The binder in this run, an antibody Fv, covers a mostly helical surface of an anti-sigma factor antagonist from Cerasicoccus. Exposed leucines give the patch a greasy middle, and serines, a histidine and charged residues line its rim. Every structure here is predicted, and every effect comes from a computed assessment of the interface, not from measurement.

Target: MKLFDHLIQEKAQLEVKVLVSRLDASVCEEFKRYIDSLWAENLQQITLDMSSVHFIDSSGVGALIGIQKRWGRGTIMLRGVTSHVRSVIELLRLQREFTLLDE

Starting design: VH: QVQLLESGGGLVQPGGSLRLSCAASGFTFDDDATSWVRQAPGKGLEWVSGILGEGGSAYYADSVKGRFTISRDNSKNTLYLQMNSLRAEDTAVYYCARDNEEGTGFSYFLYWGQGTLVTVSS VL: QSVLTQPPSASGTPGQRVTISCSGSSSNLANIPVSWYQQLPGTAPKLLIYKNNERPSGVPDRFSGSKSGTSASLAISGLQSEDEADYYCSALDLSAVTGVFGGGTKLTVL

Modelled complex:
């Protein structure tokens, strides 16, 4: 069963589709490995399509923060953030750590 | 000087309603997250409800969801807790608590009021 | 699991070091900052520790905090009789999207 998918667009813009409904401890190690397999020094932008993710726990948040720290070149972009995930980001005061895209 | 003062507590029968107020001085409520925290007699602290600053959302503990409504009136610099369908287990001292901007929301209360007692009894 | 678990009681003698534990889960303590509160009898709680190990102004440095994984600890060194109080840990519960307190620990100074 496919948990993640990706597309690399013009100018080395990586989009990762997070296809799990719950970004939690059960999938976070595979998520990190998937991102690691796609990482390249010439990437100009990383976007995570979060539109399927309706739940995130502290392990999932840790994974997002880890990806952001590894990227280190601005903020990673999160597309389609759902209401629960948005609430977690607001409560943790992480709005400045990520760029939240509508749709 | 930051001060929080709760009022509106009292004795009410099960099924009744009360509205608690928390008057603030030394800051405005729309600056930081503010919560209601309660403590039943002889028991520990229980987070009840909170509202984030700067147009942020309201949040509720499962035990009160659908029965309690948190709100604020910026013109009066006052936080409210509307409590409906009250139950005996809602008996507690209710504290108003203000979050500090440096922590996560709802777990980092630097300023507290003195509390107001709500007793739900027949 | 959204509950923070504390021992119901702790004790020590003046001058000793005492620790109070707070156990959580991946939904509330892993990667989530912990705060600690002191509540003296008949008073409102007072913030002792935030962001796991930082003290607000006016809190003596004999109070310290730490966190590892899903477990946090409050340490009180040089125990004094006025430290006799209830102590609460607190964090976010990301599952419930709420604040949460531990059950509290009553500290007795012998």
């Amino acid at each position: 069963m496919k948990l993640f998918d990706h597309l690399i667009q013009e100018k080395a813009q990586l989009e990762v589709k997070v296809l799990v409904s719950r970004l939690d401890a059960s999938v976070c190690e595979e998520f990190k490995r998937y991102i690691d397999s796609l990482w390249a020094e010439n990437l100009q932008q990383i976007t995570l399509d979060m539109s399927s993710v309706h739940f995130i726990d502290s392990s999932g948040v840790g994974a997002l923060i880890g990806i952001q720290k590894r990227w280190g070149r601005g903020t990673i972009m999160l597309r389609g953030v759902t209401s629960h995930v948005r609430s977690v980001i607001e409560l943790l005061r992480l709005q400045r750590e990520f760029t939240l895209l509508d749709e | 000087q930051v001060q929080l003062l709760e009022s509106g507590g009292g004795l009410v029968q099960p099924g009744g309603s009360l509205r608690l107020s928390c008057a603030a001085s030394g800051f405005t409520f729309d600056d930081d997250a503010t919560s209601w925290v309660r403590q039943a007699p002889g028991k520990g602290l229980e987070w009840v409800s909170g509202i984030l600053g700067e147009g942020g959302s309201a949040y509720y503990a499962d035990s009160v969801k659908g029965r309690f409504t948190i709100s604020r009136d910026n013109s009066k610099n006052t936080l409210y807790l509307q409590m409906n369908s009250l139950r005996a287990e809602d008996t507690a001292v209710y504290y108003c608590a203000r979050d500090n901007e440096e922590g996560t929301g709802f777990s980092y209360f630097l300023y507290w009021g003195q509390g107001t007692l709500v007793t739900v009894s027949s | 699991q959204s509950v923070l678990t504390q021992p119901p009681s702790a004790s020590g003698t003046p001058g000793q070091r005492v620790t109070i534990s707070c156990s959580g889960s991946s939904s509330n303590l892993a990667n989530i900052p912990v705060s600690w509160y002191q509540q003296l009898p008949g008073t409102a709680p007072k913030l002792l520790i935030y962001k796991n190990n930082e003290r607000p102004s006016g809190v003596p440095d004999r109070f310290s905090g730490s966190k590892s994984g899903t477990s946090a600890s409050l340490a009180i060194s040089g125990l004094q009789s006025e430290d006799e109080a209830d102590y609460y840990c607190s964090a976010l519960d990301l599952s419930a999207v709420t604040g949460v307190f531990g059950g509290g620990t009553k500290l007795t100074v012998l």

Numbering is sequential along each chain. Binder residues carry VH or VL, and unlabelled residues are the target's. At the outset, CDR-H2, CDR-H3 and CDR-L3 close around L91 and L92, VH D99 forms a salt bridge with R93, and CDR-L1 hydrogen-bonds to S58. Each step changes the parent sequence, meaning the best design so far, and is compared with it.

The VL V97L variant's predicted grip on the target is tighter than before. Like valine, this CDR-L3 leucine lies against H84, S87 and L91, and its extra reach probably fills the space better, although VL S26 gives up a backbone hydrogen bond to S58. The change enters the parent sequence.

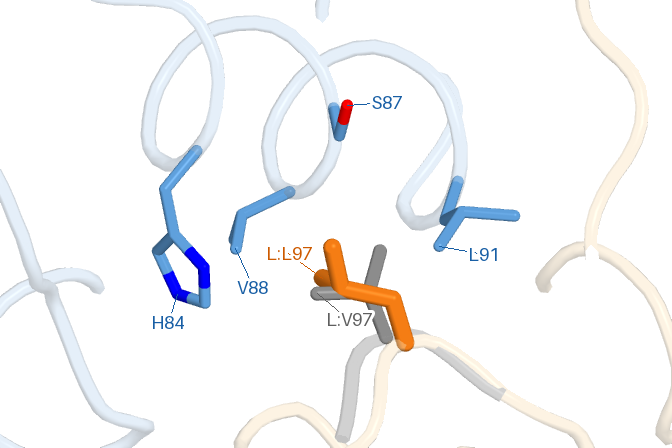
VL V97L beside H84, S87, V88 and L91, with the old side chain gray, the new one orange and target residues blue. Throughout, dashed lines are the polar contacts of just the one model drawn; the text goes by what most predictions agree on, which may be fewer bonds.

Upon VL N28Y, the complex is predicted to form about as readily. This CDR-L1 position, previously without steady contact, gains a backbone hydrogen bond to S58 while VL S26 loses one. It looks like an even trade, and the parent sequence stands.

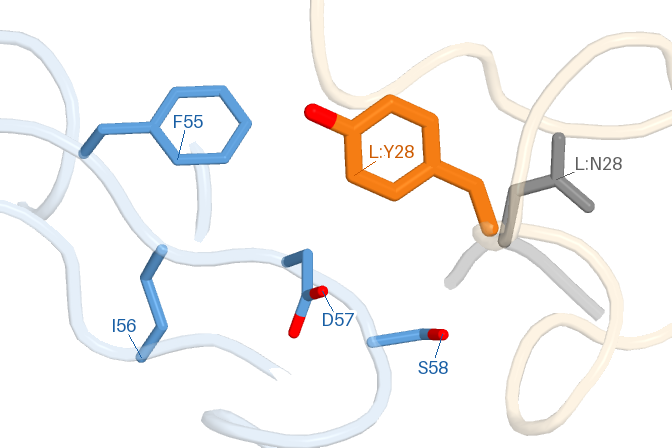
VL N28Y near F55, I56, D57 and S58.

With VH T104F, the modelled complex seems about as tightly bound. Threonine and phenylalanine both rest on L92 from CDR-H3, and the ring finds no new partner. Threonine stays.

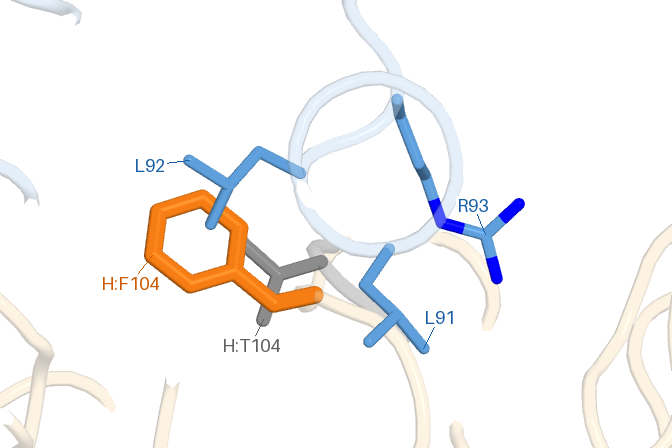
VH T104F near L91, L92 and R93.

The next step combines VH T28P, T104S and G105A, and the predicted grip tightens. The proline, in CDR-H1, makes no steady contact, and the serine still meets L92. The alanine keeps glycine's backbone hydrogen bond to L91 and adds a methyl group against that leucine. That is an appealing explanation, but no variant isolates it. All three changes are carried forward.

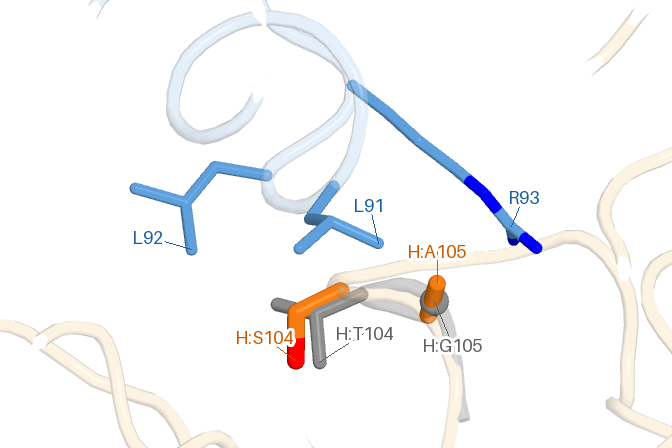
VH T104S and G105A with L91, L92 and R93.

Upon VH A105D, the complex is expected to form less readily. Both the hydrogen bond and the nonpolar contact with L91 disappear, and aspartate only grazes R93. VH L52 also leaves L91, and VH E101 and G103 lose backbone bonds to R93. A carboxylate is probably too costly to bury against leucine, and alanine stays.

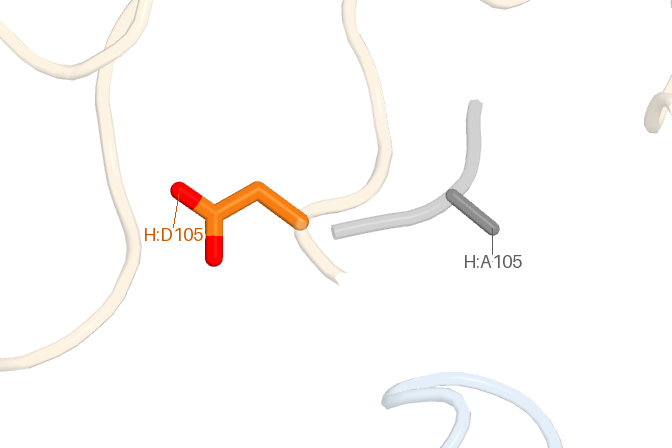
VH A105D, with the old binder laid onto the new pose and no target residue close enough to draw.

With VL L97F, the modelled complex seems more loosely bound. The ring keeps leucine's partners and reaches V88, but VL L94 loses its contact with D57 and its backbone bond to H84, and VH Y59 no longer lies against S87. The added bulk seems to crowd its neighbours, so leucine remains.

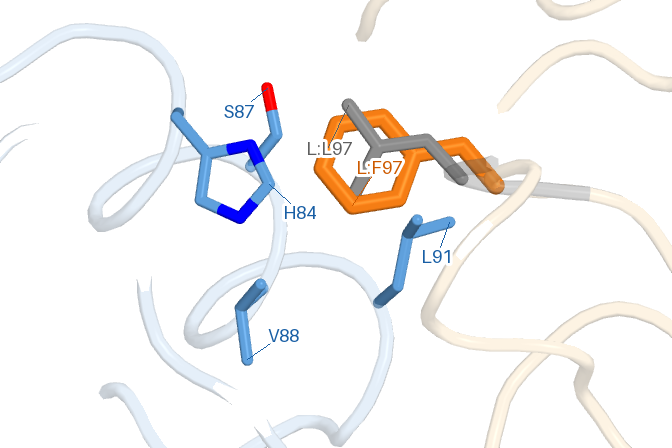
VL L97F among H84, S87, V88 and L91.

Combining VH S57K, S104T and A105G makes the predicted grip far looser. The CDR-H2 lysine turns a glancing contact into a salt bridge with E90 and hydrogen-bonds to S87, but VH Y59 loses its own bond to E90. Threonine still meets L92, while glycine gives up the methyl contact with L91. Blame cannot be divided, but the new salt bridge does not save the set, which is dropped.

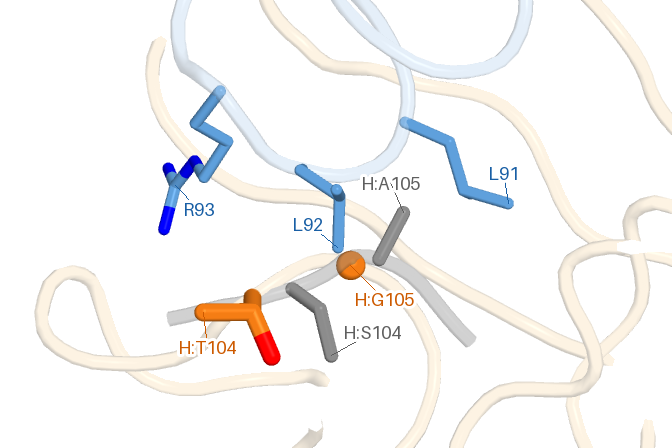
VH A105G and S104T beside L91, L92 and R93.

Upon VH G56S with VL S26D and L97Y, the complex is predicted to form less readily. The first two lose faint contacts, with E90 and with S58 and S59 respectively. Tyrosine hydrogen-bonds to H84 but no longer rests on S87. This fits a dislike of rings at VL 97, though the other changes may contribute. None is kept.

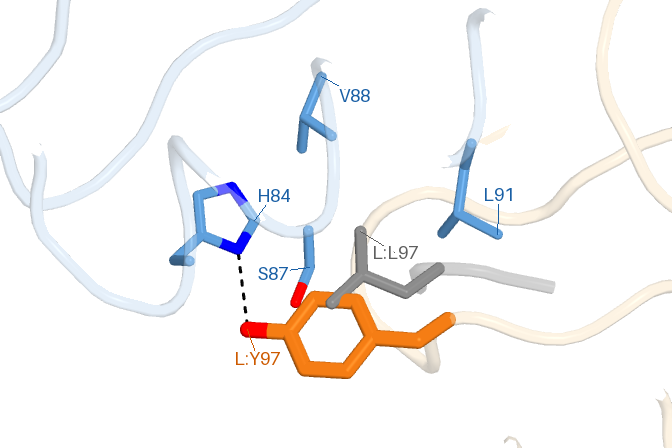
VL L97Y with H84, S87, V88 and L91.

With VH D99N and VL S26N and L92I, the modelled complex seems about as tightly bound. The salt bridge to R93 becomes a neutral hydrogen bond, VL 26 loses its light touch on the target, and isoleucine holds L92 but not L91. VL N31 gains contact with G62. The charge at VH 99 appears dispensable in this combination, but the parent sequence stands.

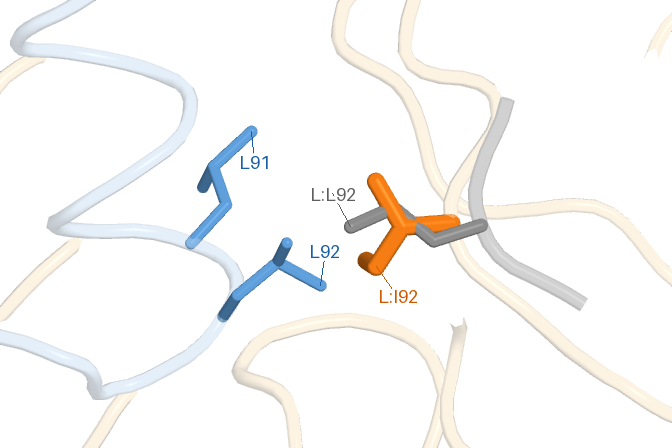
VL L92I against L91 and L92.

The VH G55E variant's predicted grip is tighter than before. Neither residue at this CDR-H2 position touches the target steadily. Elsewhere, VH D31 gains a backbone bond to R93, while VH Y59 loses its bond to E90 and VL N31 stops resting on S58. These shifts do not clearly explain the gain. Glutamate joins the parent sequence.

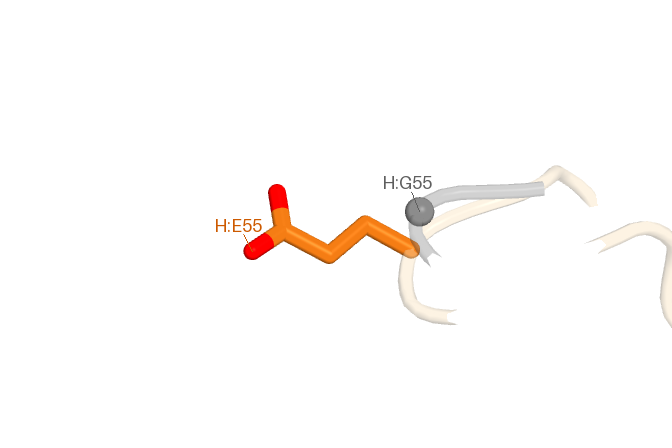
VH G55E, with no target residue close enough to draw.

Upon VH A33G, the complex is expected to form less readily. Either residue only brushes R93, but VH D31 and E102 lose their backbone bonds to it, while VH S57 and Y59 gain bonds to E90. The methyl may help hold CDR-H1 in shape, and it stays.

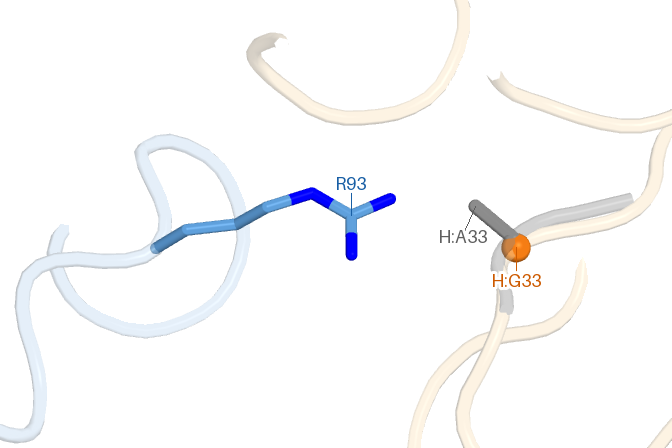
VH A33G near R93.

With VH E102I and VL S27G and L97G, the modelled complex seems far more loosely bound. The first two changes lose backbone bonds to R93 and S58 respectively. Glycine at VL 97 abandons H84 and S87 and scarcely reaches L91, presumably leaving a hollow. Any of these losses could matter, and the set is discarded.

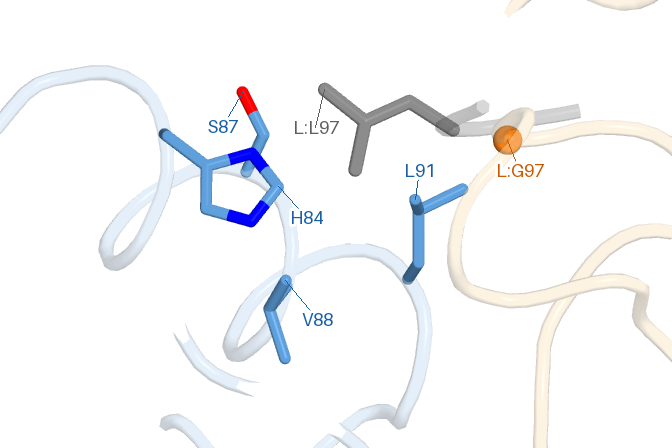
VL L97G facing H84, S87, V88 and L91.

Together, VH D99E, VH F106W and VL N28V loosen the predicted grip. Glutamate preserves the salt bridge to R93, tryptophan still meets L91, and valine loses only a slight touch on S58. The larger CDR-H3 side chains may nudge their surroundings, since VH D31 lets go of R93 and VL L94 of D57. The parent sequence is unchanged.

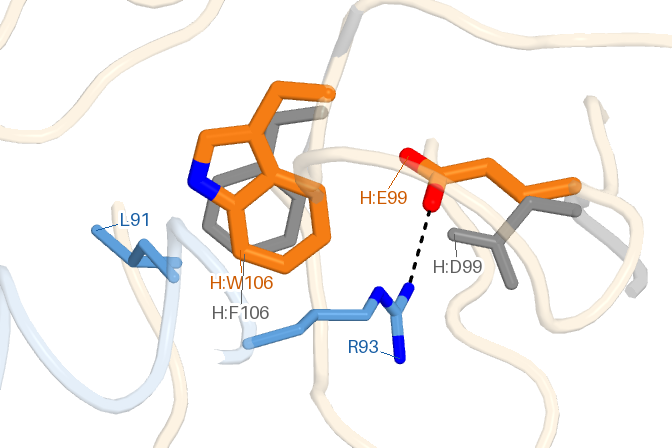
VH D99E and F106W with L91 and R93.

Upon VH E101P, the complex is predicted to form less readily. Both residues merely skim R93, but neighbouring VH E102 loses its backbone bond to it. Proline may constrain CDR-H3 awkwardly, or the negative charge may be missed. Glutamate stays.

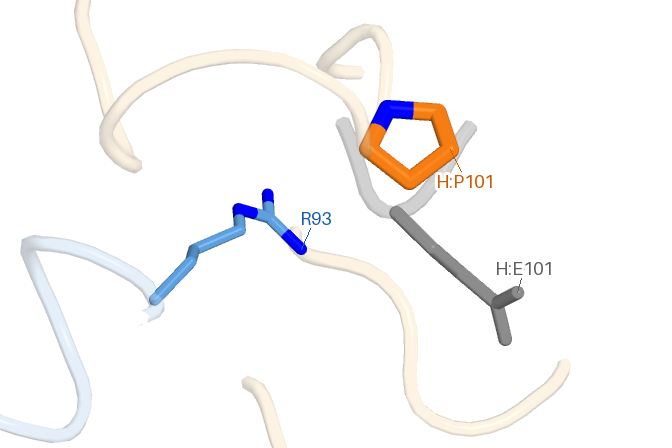
VH E101P near R93.

With VH A105K and VL L94M and L97M, the modelled complex seems far more loosely bound. Lysine keeps the bond to L91 and reaches E90, but brings positive charge close to R93. Methionine at VL 94 adds V61 but loses the backbone bond to H84, and at VL 97 it loses L91. VH D32 gains a salt bridge to R93, while VH E55 comes near the like-charged E90. Repulsion and poorer packing are both plausible causes, and none of the changes is kept.

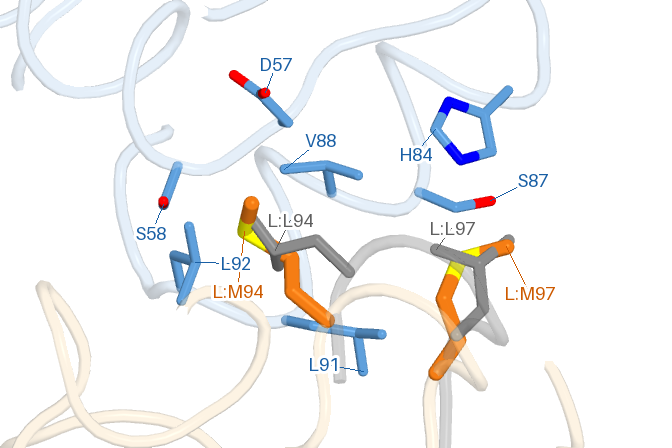
VL L94M and L97M with D57, S58, H84, S87, V88, L91 and L92.

The VL G99A variant's predicted grip is looser than before. Neither residue makes steady contact, so the effect is probably indirect, perhaps through the shape of CDR-L3. VH L52 leaves L91, and VH Y59 switches its hydrogen bond from S87 to E90. Glycine remains.

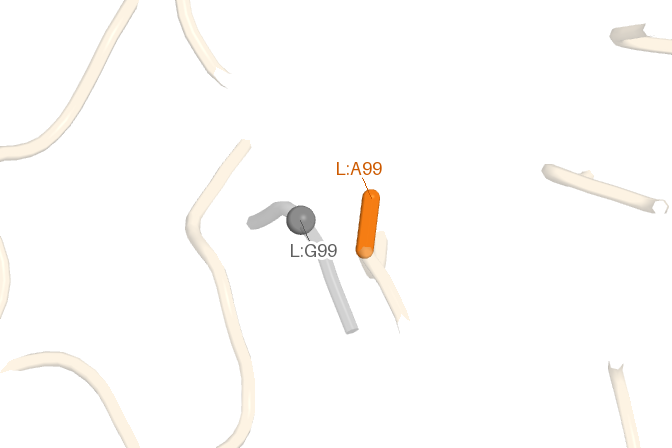
VL G99A, with no target residue close enough to draw.

Upon VL P33V, the complex is expected to form less readily. Proline's slight contact with L92 goes, as do the VL N31 bond to S58 and the VH S104 contact with L92. The proline may brace CDR-L1, and it is retained.

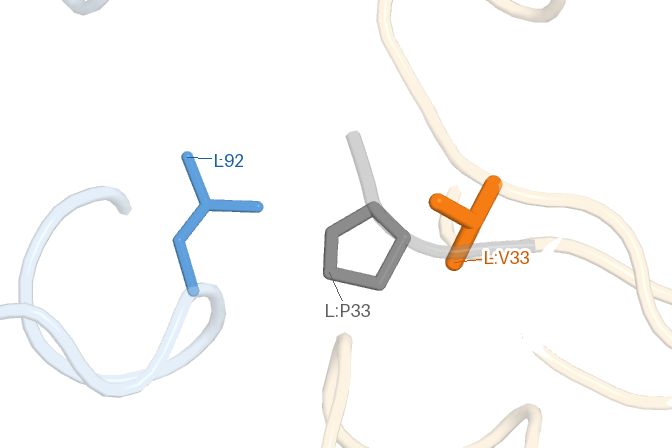
VL P33V near L92.

With VL S27D, the modelled complex seems more loosely bound. The backbone bond to S58 is lost, and the new carboxylate sits close to D57, where repulsion is likely. Serine stays.

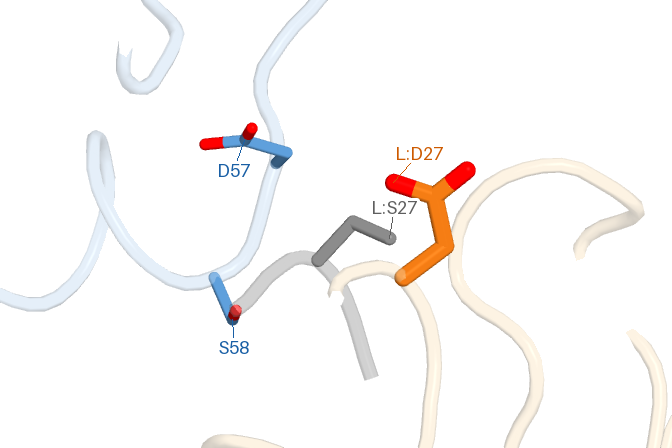
VL S27D beside D57 and S58.

The best design overall is therefore the one reached with VH G55E, which also carries VL V97L and VH T28P, T104S and G105A. It is predicted to bind far better than the starting design, with a confidently modelled interface.

Final design: VH: QVQLLESGGGLVQPGGSLRLSCAASGFPFDDDATSWVRQAPGKGLEWVSGILGEEGSAYYADSVKGRFTISRDNSKNTLYLQMNSLRAEDTAVYYCARDNEEGSAFSYFLYWGQGTLVTVSS VL: QSVLTQPPSASGTPGQRVTISCSGSSSNLANIPVSWYQQLPGTAPKLLIYKNNERPSGVPDRFSGSKSGTSASLAISGLQSEDEADYYCSALDLSALTGVFGGGTKLTVL

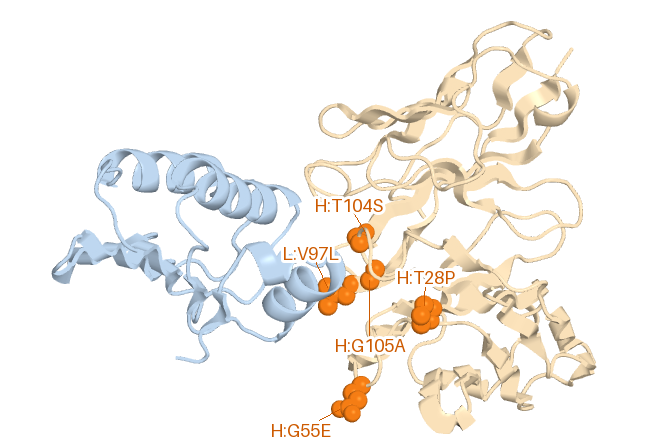
The whole final complex, with the target pale blue, the binder pale orange and side chains that differ from the start as orange spheres.

What the predictions favor is a close, nonpolar fit around L91 and L92, supplied by VH L52, Y59 and F106 and VL I32, L92, L94 and L97. VL 97 does best with leucine, ahead of the shorter valine and the bulkier phenylalanine. VH 105 appears to suit a small, uncharged residue whose backbone bonds to L91, whereas VH 104 tolerates different sizes.

At the rim, the favored design holds R93 with VH D99 and backbone bonds from VH D31, E102 and G103, and holds S58 with the neutral VL S27 and N31. Glutamate is preferred to glycine at VH 55, for reasons that remain unclear. The predictions argue against charge at VH 105, an acid beside D57, and replacing the likely loop-shaping residues VH A33, VL P33 and VL G99. New bonds to E90 turn up repeatedly in variants predicted to bind less well, so they seem a poor exchange for the fit around L91 and R93.